# Mutating a minibinder against HPr

The target is the phosphocarrier protein HPr from Clostridia.

Target sequence: MREYLYELNDPMGLHARPASLIFMEARKYCCSIEAHWESDKADCKSLLSLMGLGVTGGSVIRFKFDGEDEDAAITGIRAVLEKI

Starting binder sequence: SRRERYLERVREIAAKYGRNSERVAGKVRSFAADVNKEPDEDTRRREARGFVEGLAEDFPEEDVRELVDLIVNLQ

In silico complex, binder last:
Amino acid sequence: MREYLYELNDPMGLHARPASLIFMEARKYCCSIEAHWESDKADCKSLLSLMGLGVTGGSVIRFKFDGEDEDAAITGIRAVLEKI
Amino acid sequence: SRRERYLERVREIAAKYGRNSERVAGKVRSFAADVNKEPDEDTRRREARGFVEGLAEDFPEEDVRELVDLIVNLQ
């Protein structure tokens, strides 16, 4: 299992486009990919789950990767997150 | 207006598959406002396609393509 902490600086939070970009990347991998914020979590392979997380700007999101291709997944998700 | 006609068409497509028309149209409107800031049309269409696939997982290809077209032309 791998984790990656990301600070979301977009003042609108994890709105539809950044959520969609994470979703599009996450679905390339077999491992589980979860976004954790406070006491809530979202499956990154579900666009509606990501948008429902309610993350505000300035929040730190913990991404958790668990599975056979988790190393590739964390690399791909980090690249997407750097562009958000 | 053209914007309102496009959103009405989104509501019609969502309703065709038993989805909440206003909720779907609201998510489409929000996504389009953001993605259409991207100057590259191929990038906009690719991102719109991914969004539609996440929003409307079981829609037939012809409706997916129509939704993508509506999104990239929604201004």

All structures and binding outcomes here come from computation, not from experiment.

## Candidate 1: F51→H

Binder F51, in helix 3, rests against target S20 and L47 and makes a backbone hydrogen bond to S20. In the predictions, F51→H appears to compromise binding severely. The variant has no reliable placement on the target, perhaps because a smaller, polar imidazole is a poor substitute for a phenyl ring beside a leucine. The starting design remains the incumbent, the best design so far.

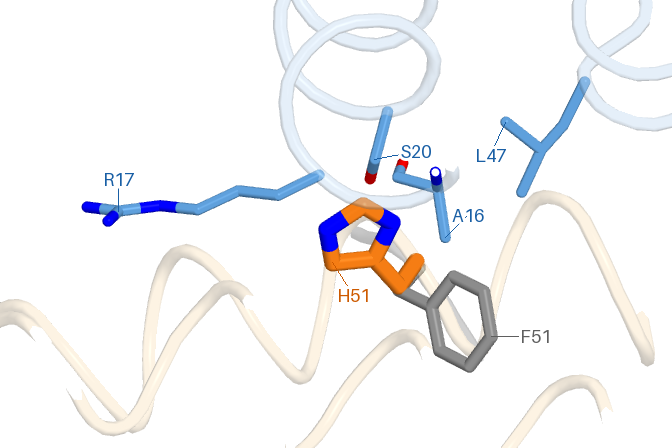
F51→H laid onto the earlier design's pose, with the old side chain gray, the new one orange and target A16, R17, S20 and L47 blue. The close-ups each come from a single predicted structure, whose polar contacts are dashed; only those that persist from model to model count as bonds in the text.

## Candidate 2: Y6→K

Binder Y6 lies in helix 1 and makes no consistent contact with HPr. The Y6→K substitution enhances predicted affinity and is carried forward. The lysine does not engage the target either, so the contacts leave the gain unexplained.

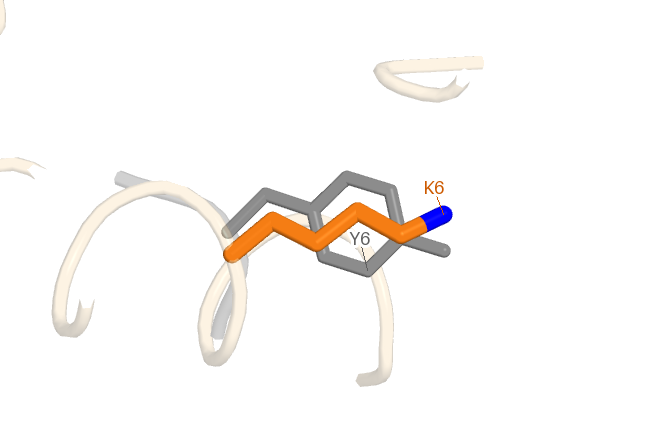
Y6→K, with no target residue near enough to draw.

## Candidate 3: G50→T/R65→E

Binder G50, in helix 3, grazes target S20, F23, M24 and R27, while binder R65, in helix 4, has no regular partner on HPr. Relative to the incumbent, G50→T/R65→E is expected to bind far worse. No dependable complex emerges. A branched threonine may not fit where glycine lets the helix approach so closely, although the two mutations are not separated here.

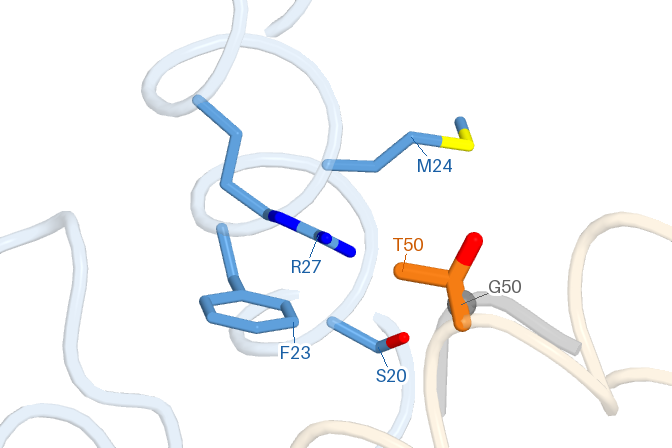
G50→T among target S20, F23, M24 and R27.

## Candidate 4: E47→D

Binder E47, in helix 3, forms a salt bridge with target R17 and lies against target L21. As modelled, E47→D appears to weaken binding greatly, and the binder's position becomes uncertain. Aspartate keeps the charge but is one methylene shorter, which suggests that reach matters for meeting the arginine while covering the leucine.

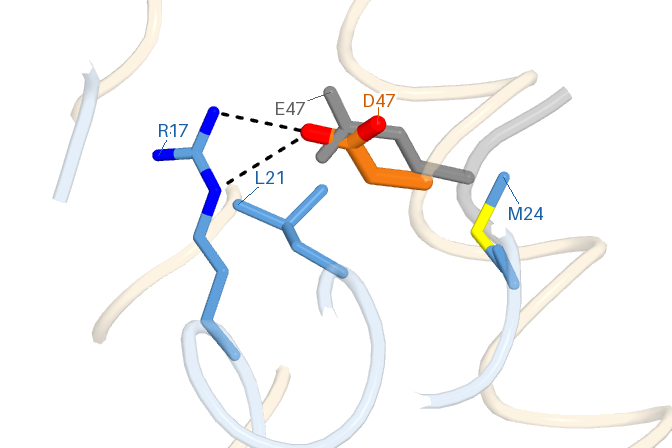
E47→D beside target R17, L21 and M24.

## Candidate 5: F31→D

Binder F31, in helix 2, sits against target A16 and R17. The F31→D substitution sharply reduces computed affinity, leaving no convincing bound arrangement. An acid might seem a natural partner for arginine, but this spot probably needs a broad nonpolar surface over the alanine and the arginine's aliphatic stem.

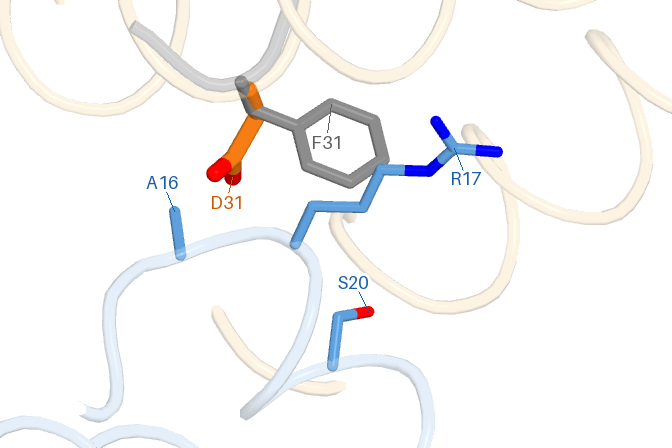
F31→D laid onto the earlier design's pose, near target A16, R17 and S20.

## Candidate 6: Q75→N

Q75, the binder's last residue, is in a loop with no lasting target contact. Relative to the incumbent, Q75→N is predicted to bind about the same. The asparagine also finds no partner, consistent with a conservative swap outside the interface. It is not kept.

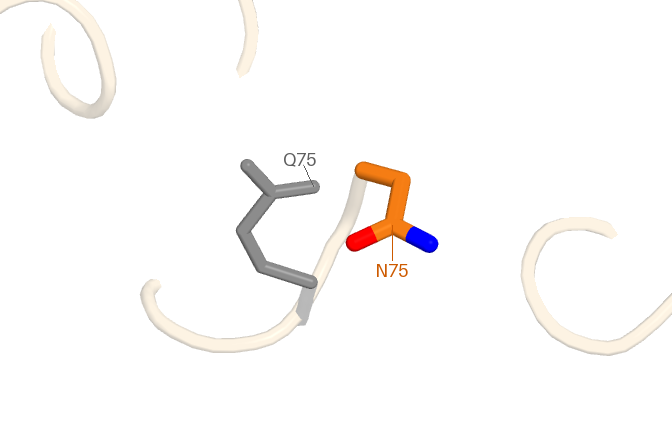
Q75→N, with no target residue within drawing range.

## Candidate 7: E53→A

Binder E53, in helix 3, forms a salt bridge with target R27. In the calculations, E53→A appears to compromise binding. Alanine only brushes target F23 and R27, while binder E47 gains a contact with target M24. That extra packing apparently cannot make up for the lost charge pair.

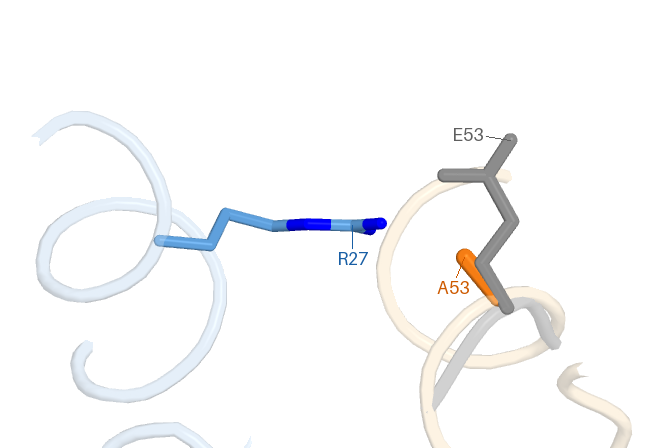
E53→A opposite target R27.

## Candidate 8: K27→R/V35→G

In the incumbent's helix 2, K27 leans on target M51 and V35 lightly touches target R17. The K27→R/V35→G substitutions reduce predicted affinity. Both new residues keep those contacts, and binder F31 even adds a backbone hydrogen bond to target R17 and packing against target S20, so the contacts do not explain the decline. Glycine may destabilize the helix, but neither mutation is tested alone.

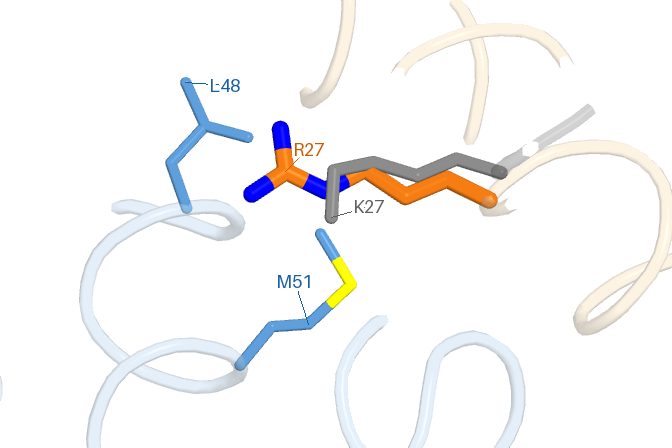
Binder K27→R beside target L48 and M51.

## Candidate 9: G50→R/F51→N

Binder G50 skims target S20, F23, M24 and R27, and its neighbor F51 meets target S20 and L47. Relative to the incumbent, G50→R/F51→N is expected to bind much more weakly. The chains find no trustworthy fit. Arginine plausibly crowds a tight spot and brings positive charge near target R27, while asparagine gives up aromatic packing. Either could be enough.

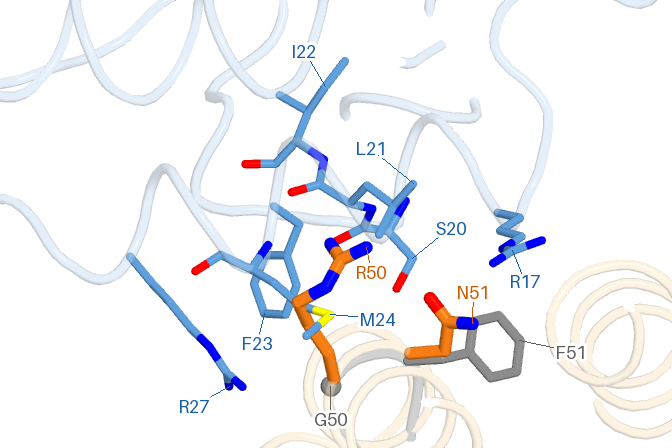
G50→R/F51→N laid onto the earlier design's pose, with target R17, S20, L21, I22, F23, M24 and R27.

## Candidate 10: E53→I

Binder E53 pairs its negative charge with target R27. As modelled, E53→I appears to impair binding. Isoleucine settles against target F23, but the salt bridge is gone and binder F51 loses its packing against target S20. Since both alanine and isoleucine fall short, charge seems more valuable here than nonpolar contact.

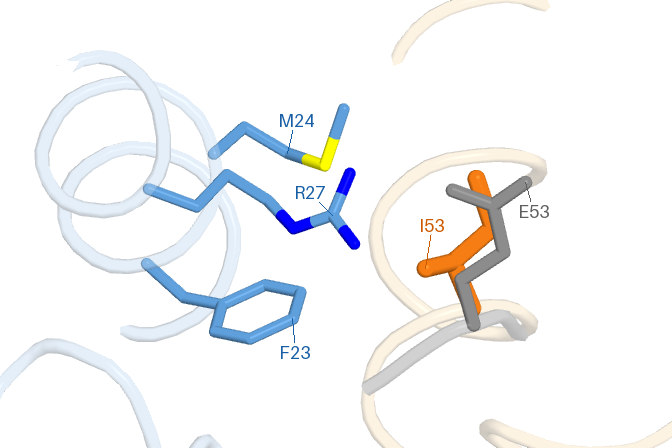
E53→I near target F23, M24 and R27.

## Candidate 11: G54→A/A56→S

Binder G54, in helix 3, makes glancing contact with target F23, L47 and L48. Binder A56, in the following loop, has no steady partner. The G54→A/A56→S substitutions greatly reduce computed affinity, and no well-defined complex results. Even a methyl group at position 54 may hold the helix off this hydrophobic patch, though a contribution from the serine cannot be excluded.

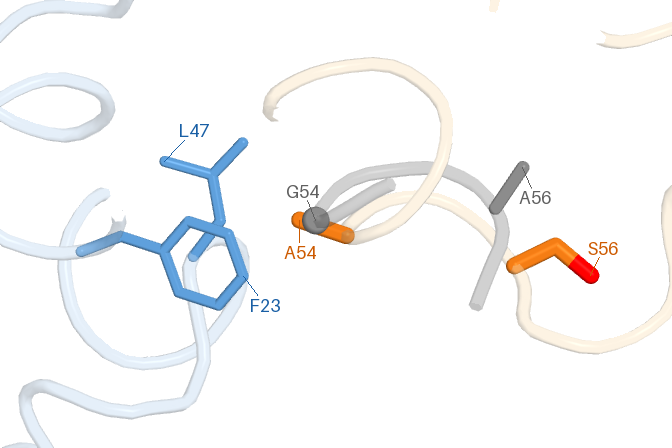
G54→A/A56→S with target F23 and L47.

## Candidate 12: G50→K

Binder G50, just touching target S20, F23, M24 and R27, now changes alone. Relative to the incumbent, G50→K is predicted to bind far worse, with no reliable docking position. Threonine, arginine and lysine here all accompany large losses, so lack of room is a likelier common cause than charge. The incumbent still carries only Y6→K.

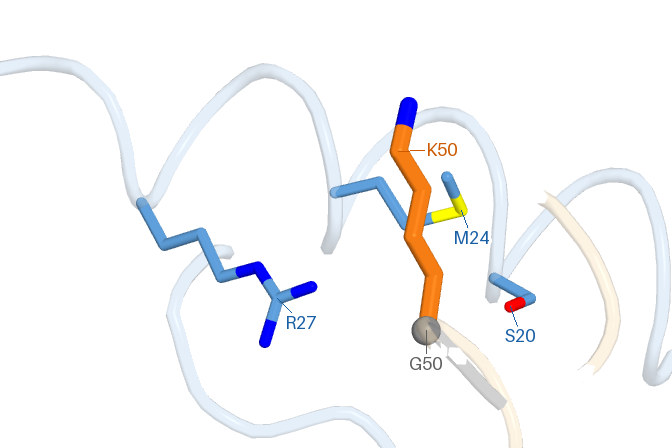
G50→K laid onto the earlier design's pose, facing target S20, M24 and R27.

## Candidate 13: R46→E/L55→I

In binder helix 3, R46 grazes target M24, and L55 grazes target L47 and L48. In the predictions, R46→E/L55→I appears to boost binding, and both mutations join the incumbent. The new residues make the same light contacts, which offer no explanation. Glutamate might suit a target face bearing two arginines, or isoleucine might fit the leucines better, but neither mutation can be credited alone.

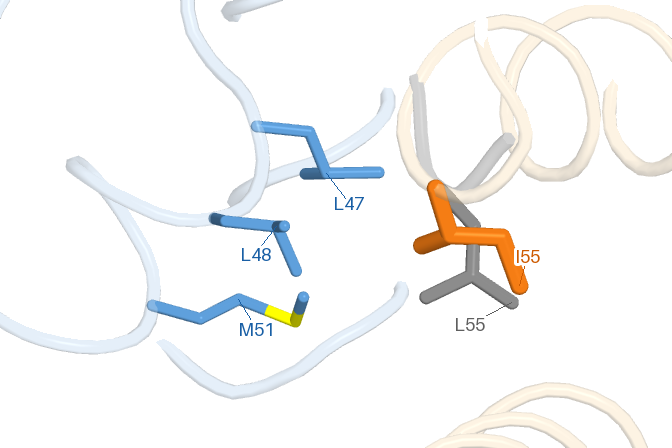
L55→I beside target L47, L48 and M51.

## Candidate 14: E47→W/F51→L

Binder E47 pairs with target R17 and covers target L21, while binder F51 presses against target S20 and L47. The E47→W/F51→L substitutions drastically reduce predicted affinity, and the binder can no longer be placed with confidence. Tryptophan trades a salt bridge for bulk, and leucine, though hydrophobic, lacks the broad ring. Both may contribute, given the earlier single mutations at these positions.

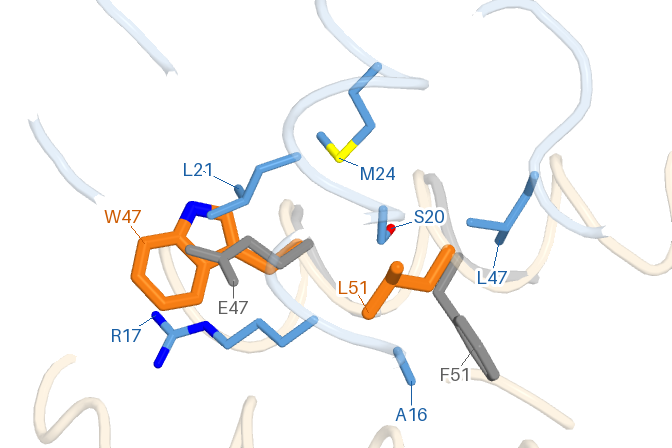
E47→W/F51→L laid onto the earlier design's pose, with target A16, R17, S20, L21, M24 and L47.

## Candidate 15: K27→W

Binder K27, in helix 2, lies across target L48 and M51. Relative to the incumbent, K27→W is expected to bind better, and it is kept. Tryptophan meets the same two residues, and binder F31 gains packing against target S20. The broad indole probably covers leucine and methionine better than a flexible, charged lysine does.

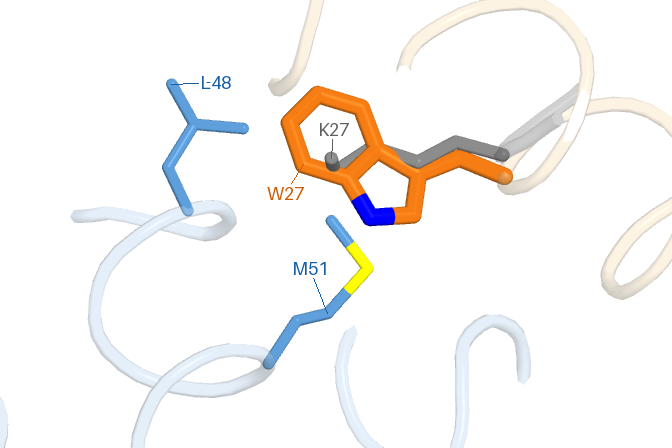
K27→W against target L48 and M51.

## Candidate 16: D58→G

Binder D58 occupies a loop and has no persistent contact with HPr. In the calculations, D58→G appears to be neutral. Glycine makes no steady contact either, suggesting that this side chain matters little to the interface. The incumbent keeps D58.

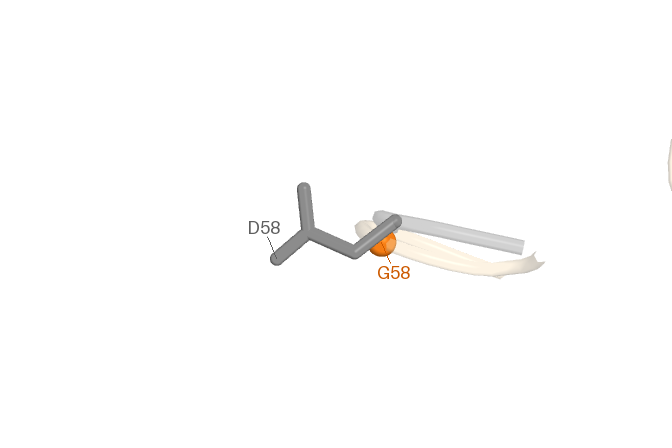
D58→G, with no target residue close enough to show.

## The final design

The best design overall is candidate 15, carrying Y6→K/K27→W/R46→E/L55→I. It is predicted to bind far better than the starting design, and its interface is modelled with confidence.

Final binder sequence: SRRERKLERVREIAAKYGRNSERVAGWVRSFAADVNKEPDEDTRREEARGFVEGIAEDFPEEDVRELVDLIVNLQ

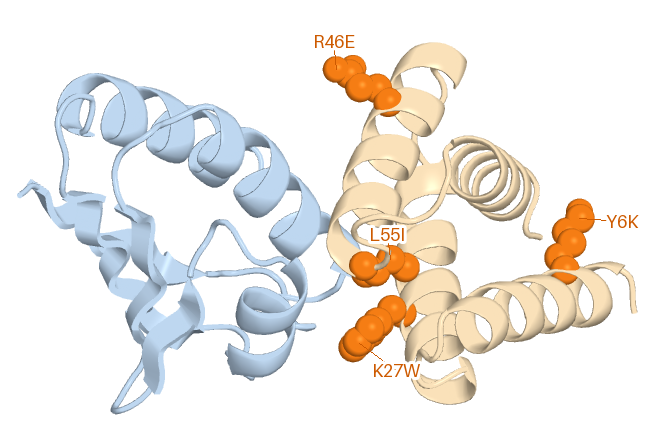
The whole final complex, with the target pale blue, the binder pale orange and the side chains that differ from the start as orange spheres.

## What HPr wants from a binder

The predictions favor nonpolar packing from binder helices 2 and 3, supported by two salt bridges. On helix 2, they favor aromatic side chains: W27 over target L48 and M51, and F31 over target A16, R17 and S20. Binder D34 and V35 add packing around target R17, though neither is varied alone.

On helix 3, they favor glutamate at position 47, long enough to pair with target R17 and cover target L21, and another at position 53 for target R27. Binder F51 supplies a nonpolar ring against target S20 and L47, and binder I55 rests on target L47 and L48 in the final complex. Glycine is preferred at position 50 and probably at 54, where the helix seems to leave little room for a side chain.

The predictions argue against shortening binder E47, making E53 nonpolar, replacing F31 or F51 with polar residues, and adding bulk at the two glycines. The loop mutations at positions 58 and 75 make little difference, but Y6→K shows that a residue without steady target contact can still shift predicted binding.